# Design review: a minibinder against a Bacteroidota TPM domain-containing protein

Target, a TPM domain-containing protein from Bacteroidota (possibly one domain of it): MVDFFTPEQEARIIEAIRLAEECTTGEIRVHLETDAKVDAITESKKVFQQLGMHKTKFRNGVLILLEISRREFAIIGDEGIDAVVTEDFWKEERDLMQNHFRQQDFAGGICLAIQQIGAKLKRHFPAEDSGENENELPNTISIN

Starting 80-residue minibinder: MLTPEERAERRRRRREELLRNGLTEAEVEAAFAALDSDDSLKRIMVFRFDEATGEWRLVVVFRFRRTPDGEYELDYELLN

The predicted pose of the binder on its target:
């Protein structure tokens, strides 16, 4: 049960991930930690590895992690995507999410962030019909 | 290229700076544990709700870069 998002909001996020990953080898995941016992740095490392996101061929996974009870969120980019985007990109993602979260529009902010990340992934890591573009992770919101 | 002693001194200095700027011991240990992992995250931006302003504010940006000698370097920005 996703107590933080309505079923409609969850569906929006899942569809945003599906669309963003359609044309890229990159992976995008959203994880909600509803009762976090530890900081976002520790949780993000654990979740990133648990979801297998470090295993993409081009190191181009992006995780958006929300710690609900701690009122924290984190954006985690792997080496491959970090190497091809600028600091301005990450600042834009920060500002976009912060602005929406200030209005308590968490799902909207996440969806727009996924869309912009997806555009960068498509540009730098386009999908091919060579058999190397497989989505090995489910297109779902991860909740703990 | 830094010697082992120079790397240790840099790490100690950065630990002290992070603690002085409001990160917890657990958060600092988590950052250095992430730095030492060969599957470590390469960029982490953390945001926290600031009760005083009512805004979500950037707390820290970590960037884990591979140095030419095969080590990882912790780069960060503190926004306290």

The binder's first strand pairs with the target strand running from Arg71 to Gly77. One face of this shared sheet meets target Phe73, Ile75, Trp90 and Arg94, and the other meets target Ile41, Glu72 and Ile76. The target's acidic Asp78, Glu79, Asp82 and Glu87 cluster at one end.

All structures and binding effects here come from computation, not measurement. Each design is made from and compared with the reference, the best design so far.

## 1. R43N + M45I

R43N + M45I on the binder: predicted binding is down against the starting reference. In the binder's first strand, Arg43 forms salt bridges with target Asp82 and Glu87, while Met45 rests on target Ile75 and Trp90. The variant cannot be placed reliably, so lost charge pairing is only a possible cause.

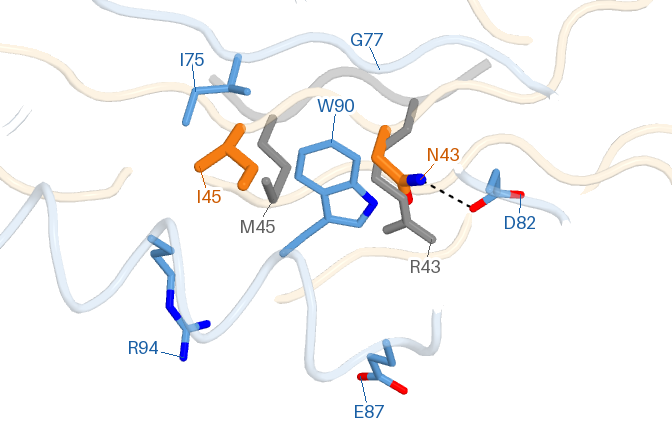
R43N + M45I near target Ile75, Asp82, Glu87 and Trp90, with old side chains gray, new ones orange and target residues blue. These views use one predicted model apiece and draw its polar contacts as dashes; only those that persist from model to model count as bonds in the text.

## 2. D39V + R48M

The D39V + R48M variant is predicted to be a far weaker binder than the reference. Binder Asp39, in a loop, only grazes the target, whereas Arg48 in the first strand pairs with target Glu72. Methionine cannot form that salt bridge, which may matter, but no dependable model of the complex emerges.

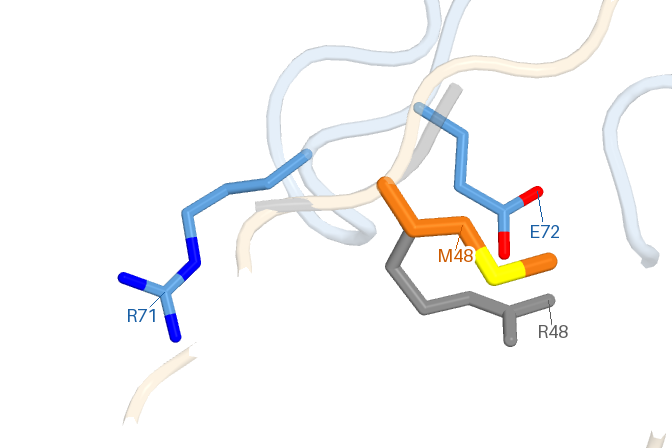
R48M beside target Arg71 and Glu72.

## 3. A31M + D39E

Consider A31M + D39E. It leaves predicted binding about the same. Met31, in the binder's second helix, settles against target Ile41, and the longer Glu39 reaches a hydrogen bond with target Gln49. These added contacts bring no evident benefit, and neither mutation is kept.

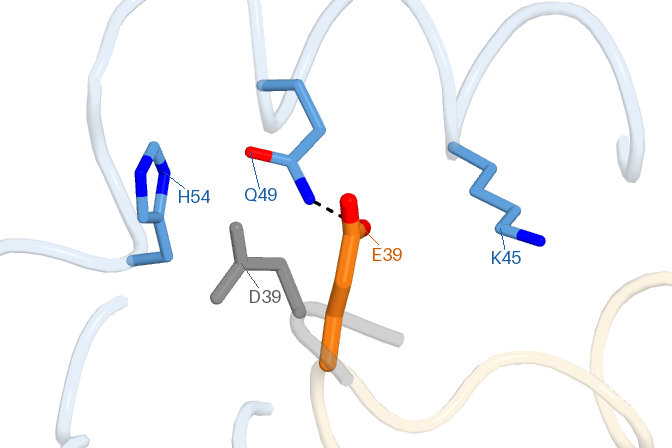
D39E near target Lys45, Gln49 and His54.

## 4. F47I + V61T

With F47I + V61T, predicted binding gets better. Binder Ile47 preserves the backbone pairing with target Phe73 and the packing against Phe73 and Arg94, and adds Gln98. Binder position 61, in the second strand, has no lasting target contact before or after. Both new residues are beta-branched and may favor the strand shape. This design becomes the reference.

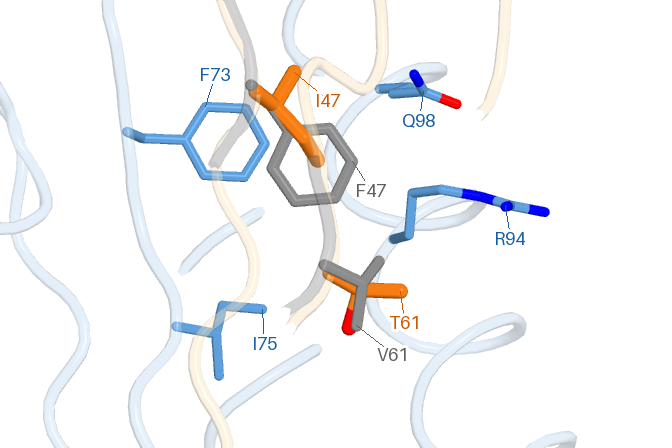
F47I + V61T with target Phe73, Ile75, Arg94 and Gln98.

## 5. I47K + R63K

I47K + R63K on the binder: predicted binding is sharply down. With no trustworthy placement of the variant, the cause must be inferred. Binder Lys47 would put a positive charge against target Phe73 and Arg94, and Lys63 may not reproduce arginine's salt bridges from the second strand to target Asp82 and Glu87.

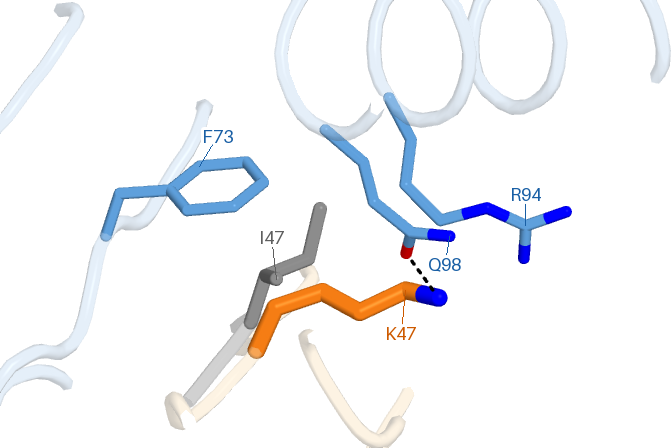
I47K beside target Phe73, Arg94 and Gln98.

## 6. E55Y + R63Q

The E55Y + R63Q variant is modelled as a weaker binder than the reference. Binder Tyr55 lies against target Arg102 where glutamate formed a salt bridge. Gln63 replaces the bridges to target Asp82 and Glu87 with a hydrogen bond to Asp82. Both mutations remove complementary charge from the second strand, a plausible reason for the decline.

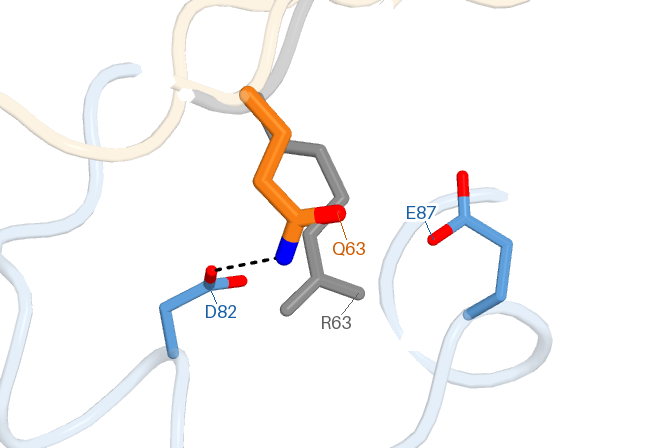
R63Q facing target Asp82 and Glu87.

## 7. S37D + F49V + R57Q

Take S37D + F49V + R57Q. It hurts predicted binding, even though Asp37 in the binder's second helix gains a salt bridge with target Lys45. Binder Val49 still pairs with target Arg71, and position 57 still only brushes target Gln98. Elsewhere, binder Ile47 loses its contact with Gln98, and Trp56 its hydrogen bond to the backbone of target Phe101. These losses, or valine's smaller surface, may outweigh the gain.

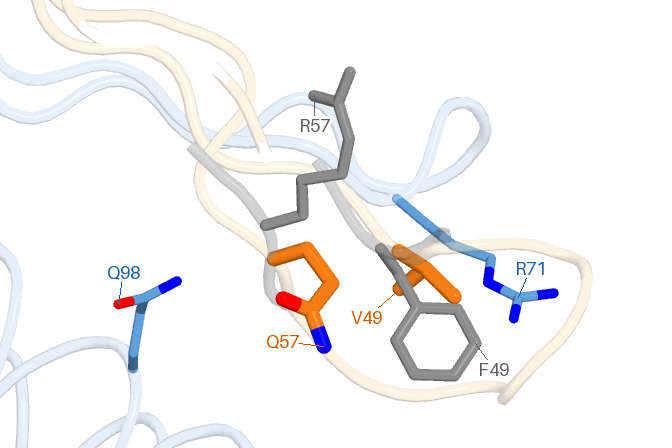
F49V + R57Q near target Arg71 and Gln98.

## 8. K42L + F62Y

With K42L + F62Y, predicted binding gets worse. In the reference, binder Lys42 pairs with target Glu79, and Phe62 touches target Ile41. Leucine removes a charge beside the acidic cluster, and tyrosine adds a hydroxyl to a nonpolar contact. Either could be responsible, and the variant's bound position is uncertain.

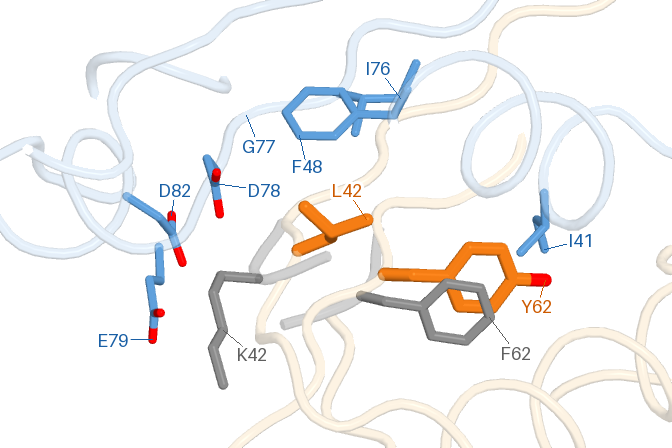
K42L + F62Y with target Ile41, Asp78 and Glu79.

## 9. L41I + K42R

L41I + K42R on the binder: predicted binding is up. Binder Ile41, in the loop before the first strand, keeps leucine's contacts with target Lys45, Phe48 and Ile76. Arg42 retains the salt bridge to target Glu79, reaches Asp82 and adds a backbone hydrogen bond with Gly77. Nearby, binder Ser40 gains hydrogen bonds to target Asp78 and Glu79, so the mutations together appear to extend the strand pairing. Both carry forward.

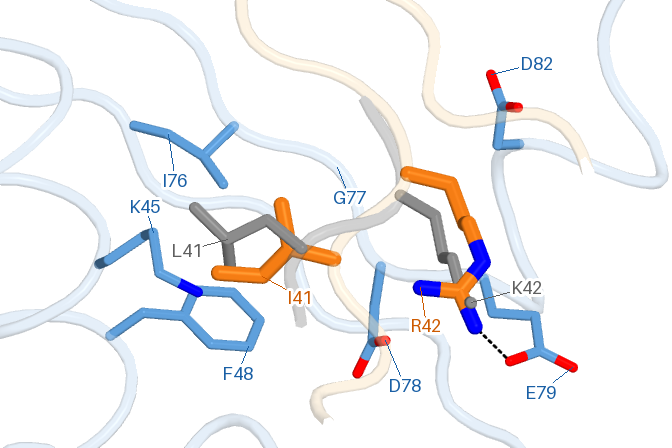
L41I + K42R among target Phe48, Ile76, Gly77, Glu79 and Asp82.

## 10. M45I + W56Y + F62L

The M45I + W56Y + F62L variant is predicted to be a stronger binder than the reference. Binder Ile45 adds target Trp90 to its contacts with Ile75 and Arg94. Tyr56, in the second strand, stays among target Phe73, Phe101 and Phe106, giving up the Arg71 contact and the hydrogen bond to Phe101 while its backbone bonds to Gln98. Leu62 still meets target Ile41. A closer nonpolar fit is plausible, though no single mutation can be credited. All three enter the reference.

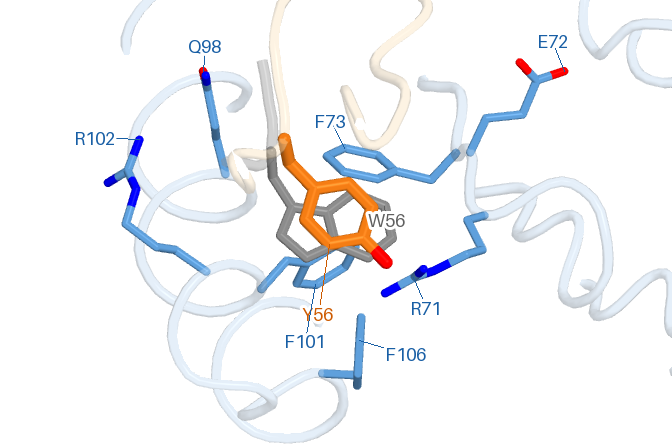
W56Y among target Phe73, Gln98, Phe101 and Phe106.

## 11. S37Q + R43N

Consider S37Q + R43N. It greatly hurts predicted binding. Binder Gln37 loses serine's hydrogen bond to target Lys45. Asn43 keeps the backbone pairing with target Gly77 but forfeits the salt bridges to Asp82 and Glu87, and binder Arg65 also loses its bridge to Glu87. The combined polar losses may explain the drop.

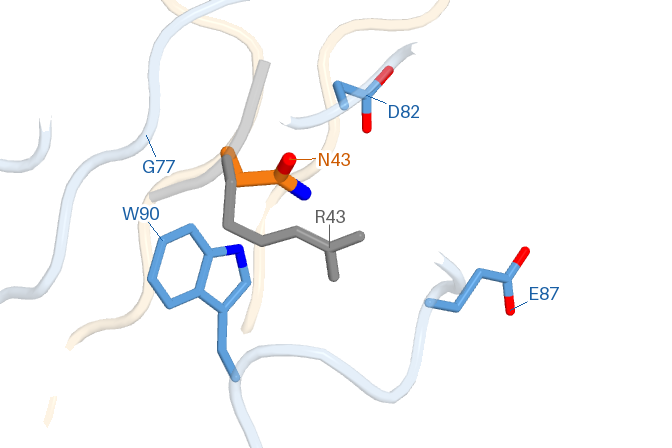
R43N near target Gly77, Asp82, Glu87 and Trp90.

## 12. A34I + R43N

With A34I + R43N, predicted binding stays about where it was. The same salt bridges disappear, but here binder Asn43 hydrogen-bonds to target Asp82 and Trp90, which may compensate. Ile34, in the second helix, loses alanine's contact with target Lys45 and only skims target Ile41. Binder Arg43 thus seems replaceable in some settings. The reference is unchanged.

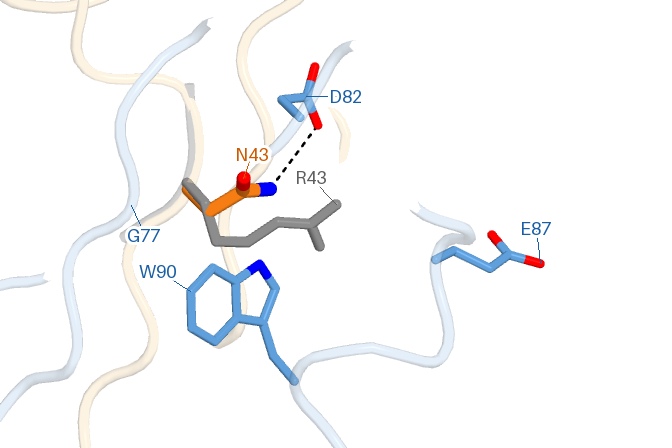
R43N with target Gly77, Asp82, Glu87 and Trp90.

## 13. A34I + D38R

A34I + D38R on the binder: predicted binding is up. This time binder Ile34 rests against target Lys45, as alanine did, while loop position 38 makes no persistent target contact as either residue. Small gains and losses elsewhere offer no clear explanation. A larger nonpolar surface or added positive charge toward a partly acidic site might help. This design becomes the reference.

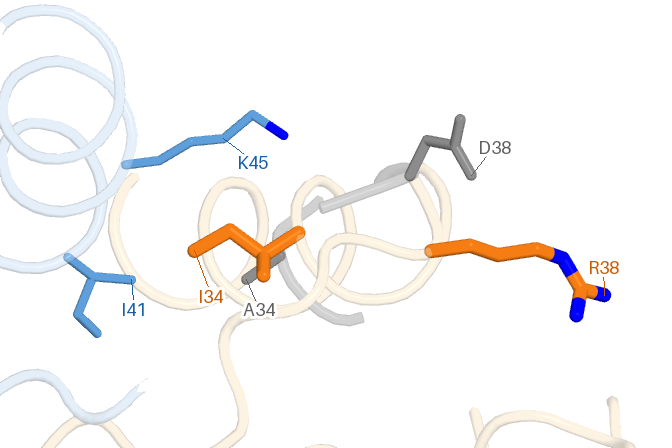
A34I + D38R with target Ile41 and Lys45.

## 14. E27A + V46T

The E27A + V46T variant is expected to be a far weaker binder than the reference, and has no reliable bound arrangement. Binder Glu27, in the second helix, and Val46, in the first strand, both cover target Ile41. Alanine would ease repulsion from target Asp39 and Glu72 but shrink that cover, and threonine would make it more polar. Either change could be costly.

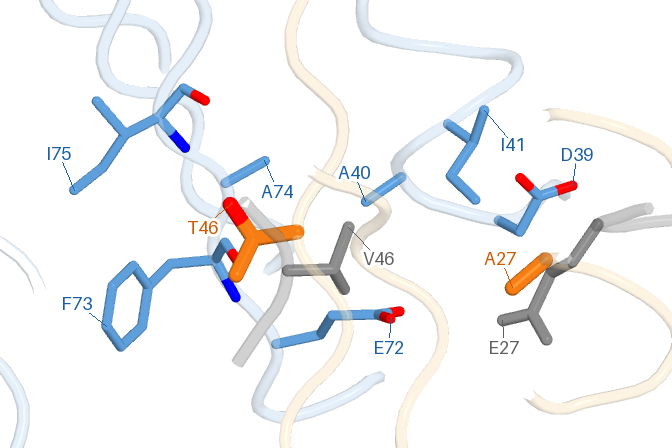
E27A + V46T laid onto the earlier design's pose, near target Asp39, Ile41 and Glu72.

## 15. I47M + E55Y + L62Q

Take I47M + E55Y + L62Q. It severely hurts predicted binding. Binder Met47 keeps isoleucine's partners. Tyr55 gains a hydrogen bond to target Gln98 but sacrifices the salt bridge to Arg102, and polar Gln62 all but leaves target Ile41. The contacts point toward the latter two mutations without isolating either.

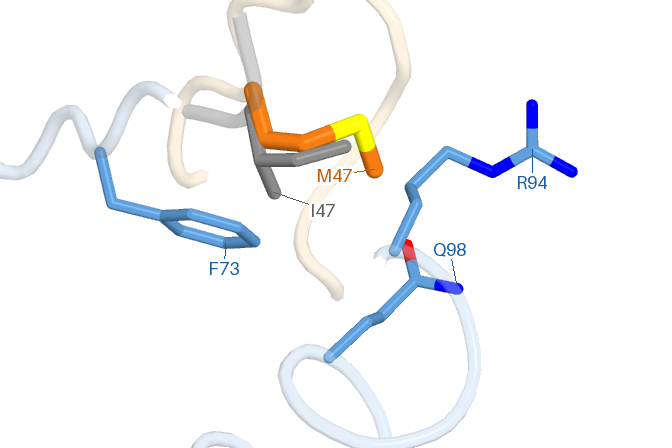
I47M beside target Phe73, Arg94 and Gln98.

## 16. L23Y + I45V

With L23Y + I45V, predicted binding gets much worse. Tyr23, in a binder loop, moves onto target Ile41 while binder Glu27 loses that contact. Val45 preserves the backbone pairing, but its shorter side chain no longer reaches target Ile75 or Trp90, probably leaving that nonpolar patch underfilled.

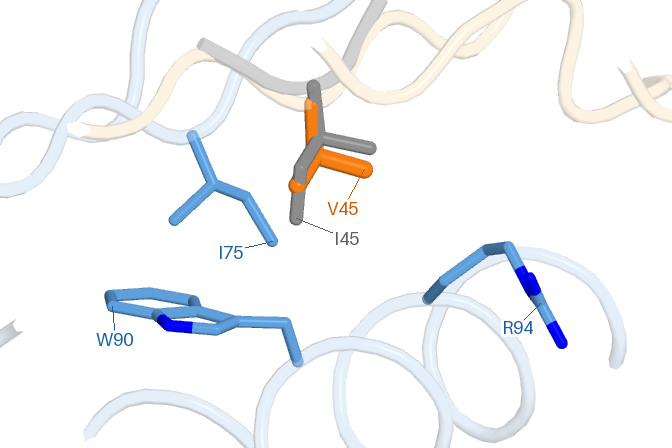
I45V near target Ile75, Trp90 and Arg94.

## 17. E27H + I45V

E27H + I45V on the binder: predicted binding is down. Binder His27 keeps its contacts with target Asp39 and Ile41 and replaces repulsion from Glu72 with a hydrogen bond. Val45 again loses its packing against target Ile75 and Trp90. The repeated loss implicates valine, and the milder decline may reflect a more compatible partner mutation.

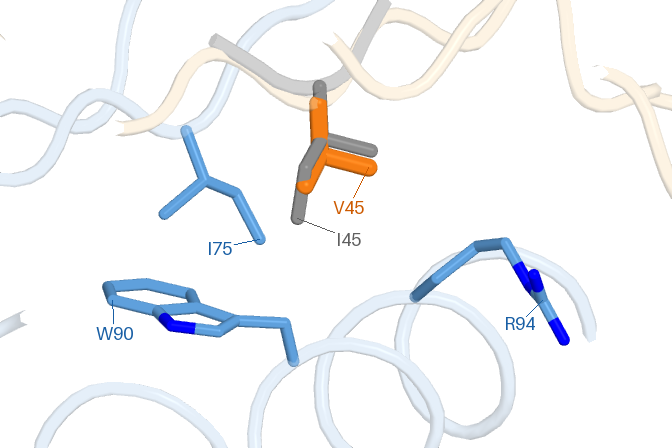
I45V with target Ile75, Trp90 and Arg94.

## What this target wants

The best overall is design 13, which has a confidently modelled interface and is predicted to bind far better than the start. It carries A34I + D38R + L41I + K42R + M45I + F47I + W56Y + V61T + F62L.

Its sequence: MLTPEERAERRRRRREELLRNGLTEAEVEAAFAILDSRDSIRRIIVIRFDEATGEYRLVVTLRFRRTPDGEYELDYELLN

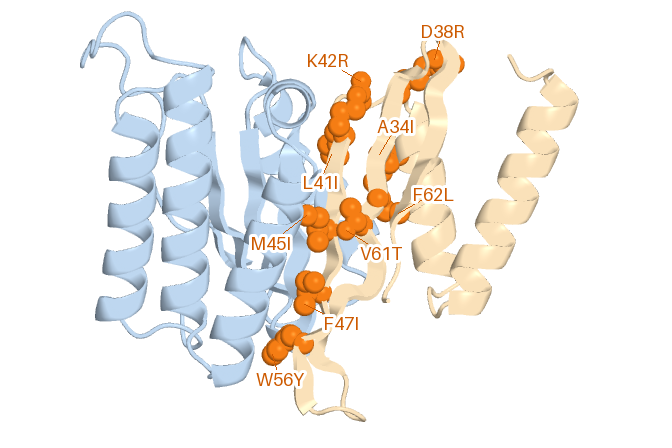
The whole final complex, with the target pale blue, the binder pale orange and side chains that differ from the start as orange spheres.

The predictions favor a binder strand, positions 42 to 49, paired along target Arg71 to Gly77 with nonpolar packing on both faces. On one face, binder Ile45 and Ile47 cover target Phe73, Ile75, Trp90 and Arg94, while an aromatic residue at 56 meets the target's phenylalanine cluster. On the other, binder Val46 and Leu62 cover target Ile41, and the binder's own Ile41 meets target Phe48 and Ile76.

Around this core, they favor complementary charge: binder arginines at 42, 43 and 63 toward the acidic cluster, Arg48 toward target Glu72, and Glu55 toward target Arg102. They argue against shortening position 45, placing lysine at 47, making 46 or 62 polar, or removing salt bridges, although Asn43 is tolerated in one combination. Because every design changes several residues, these preferences for individual positions remain inferences.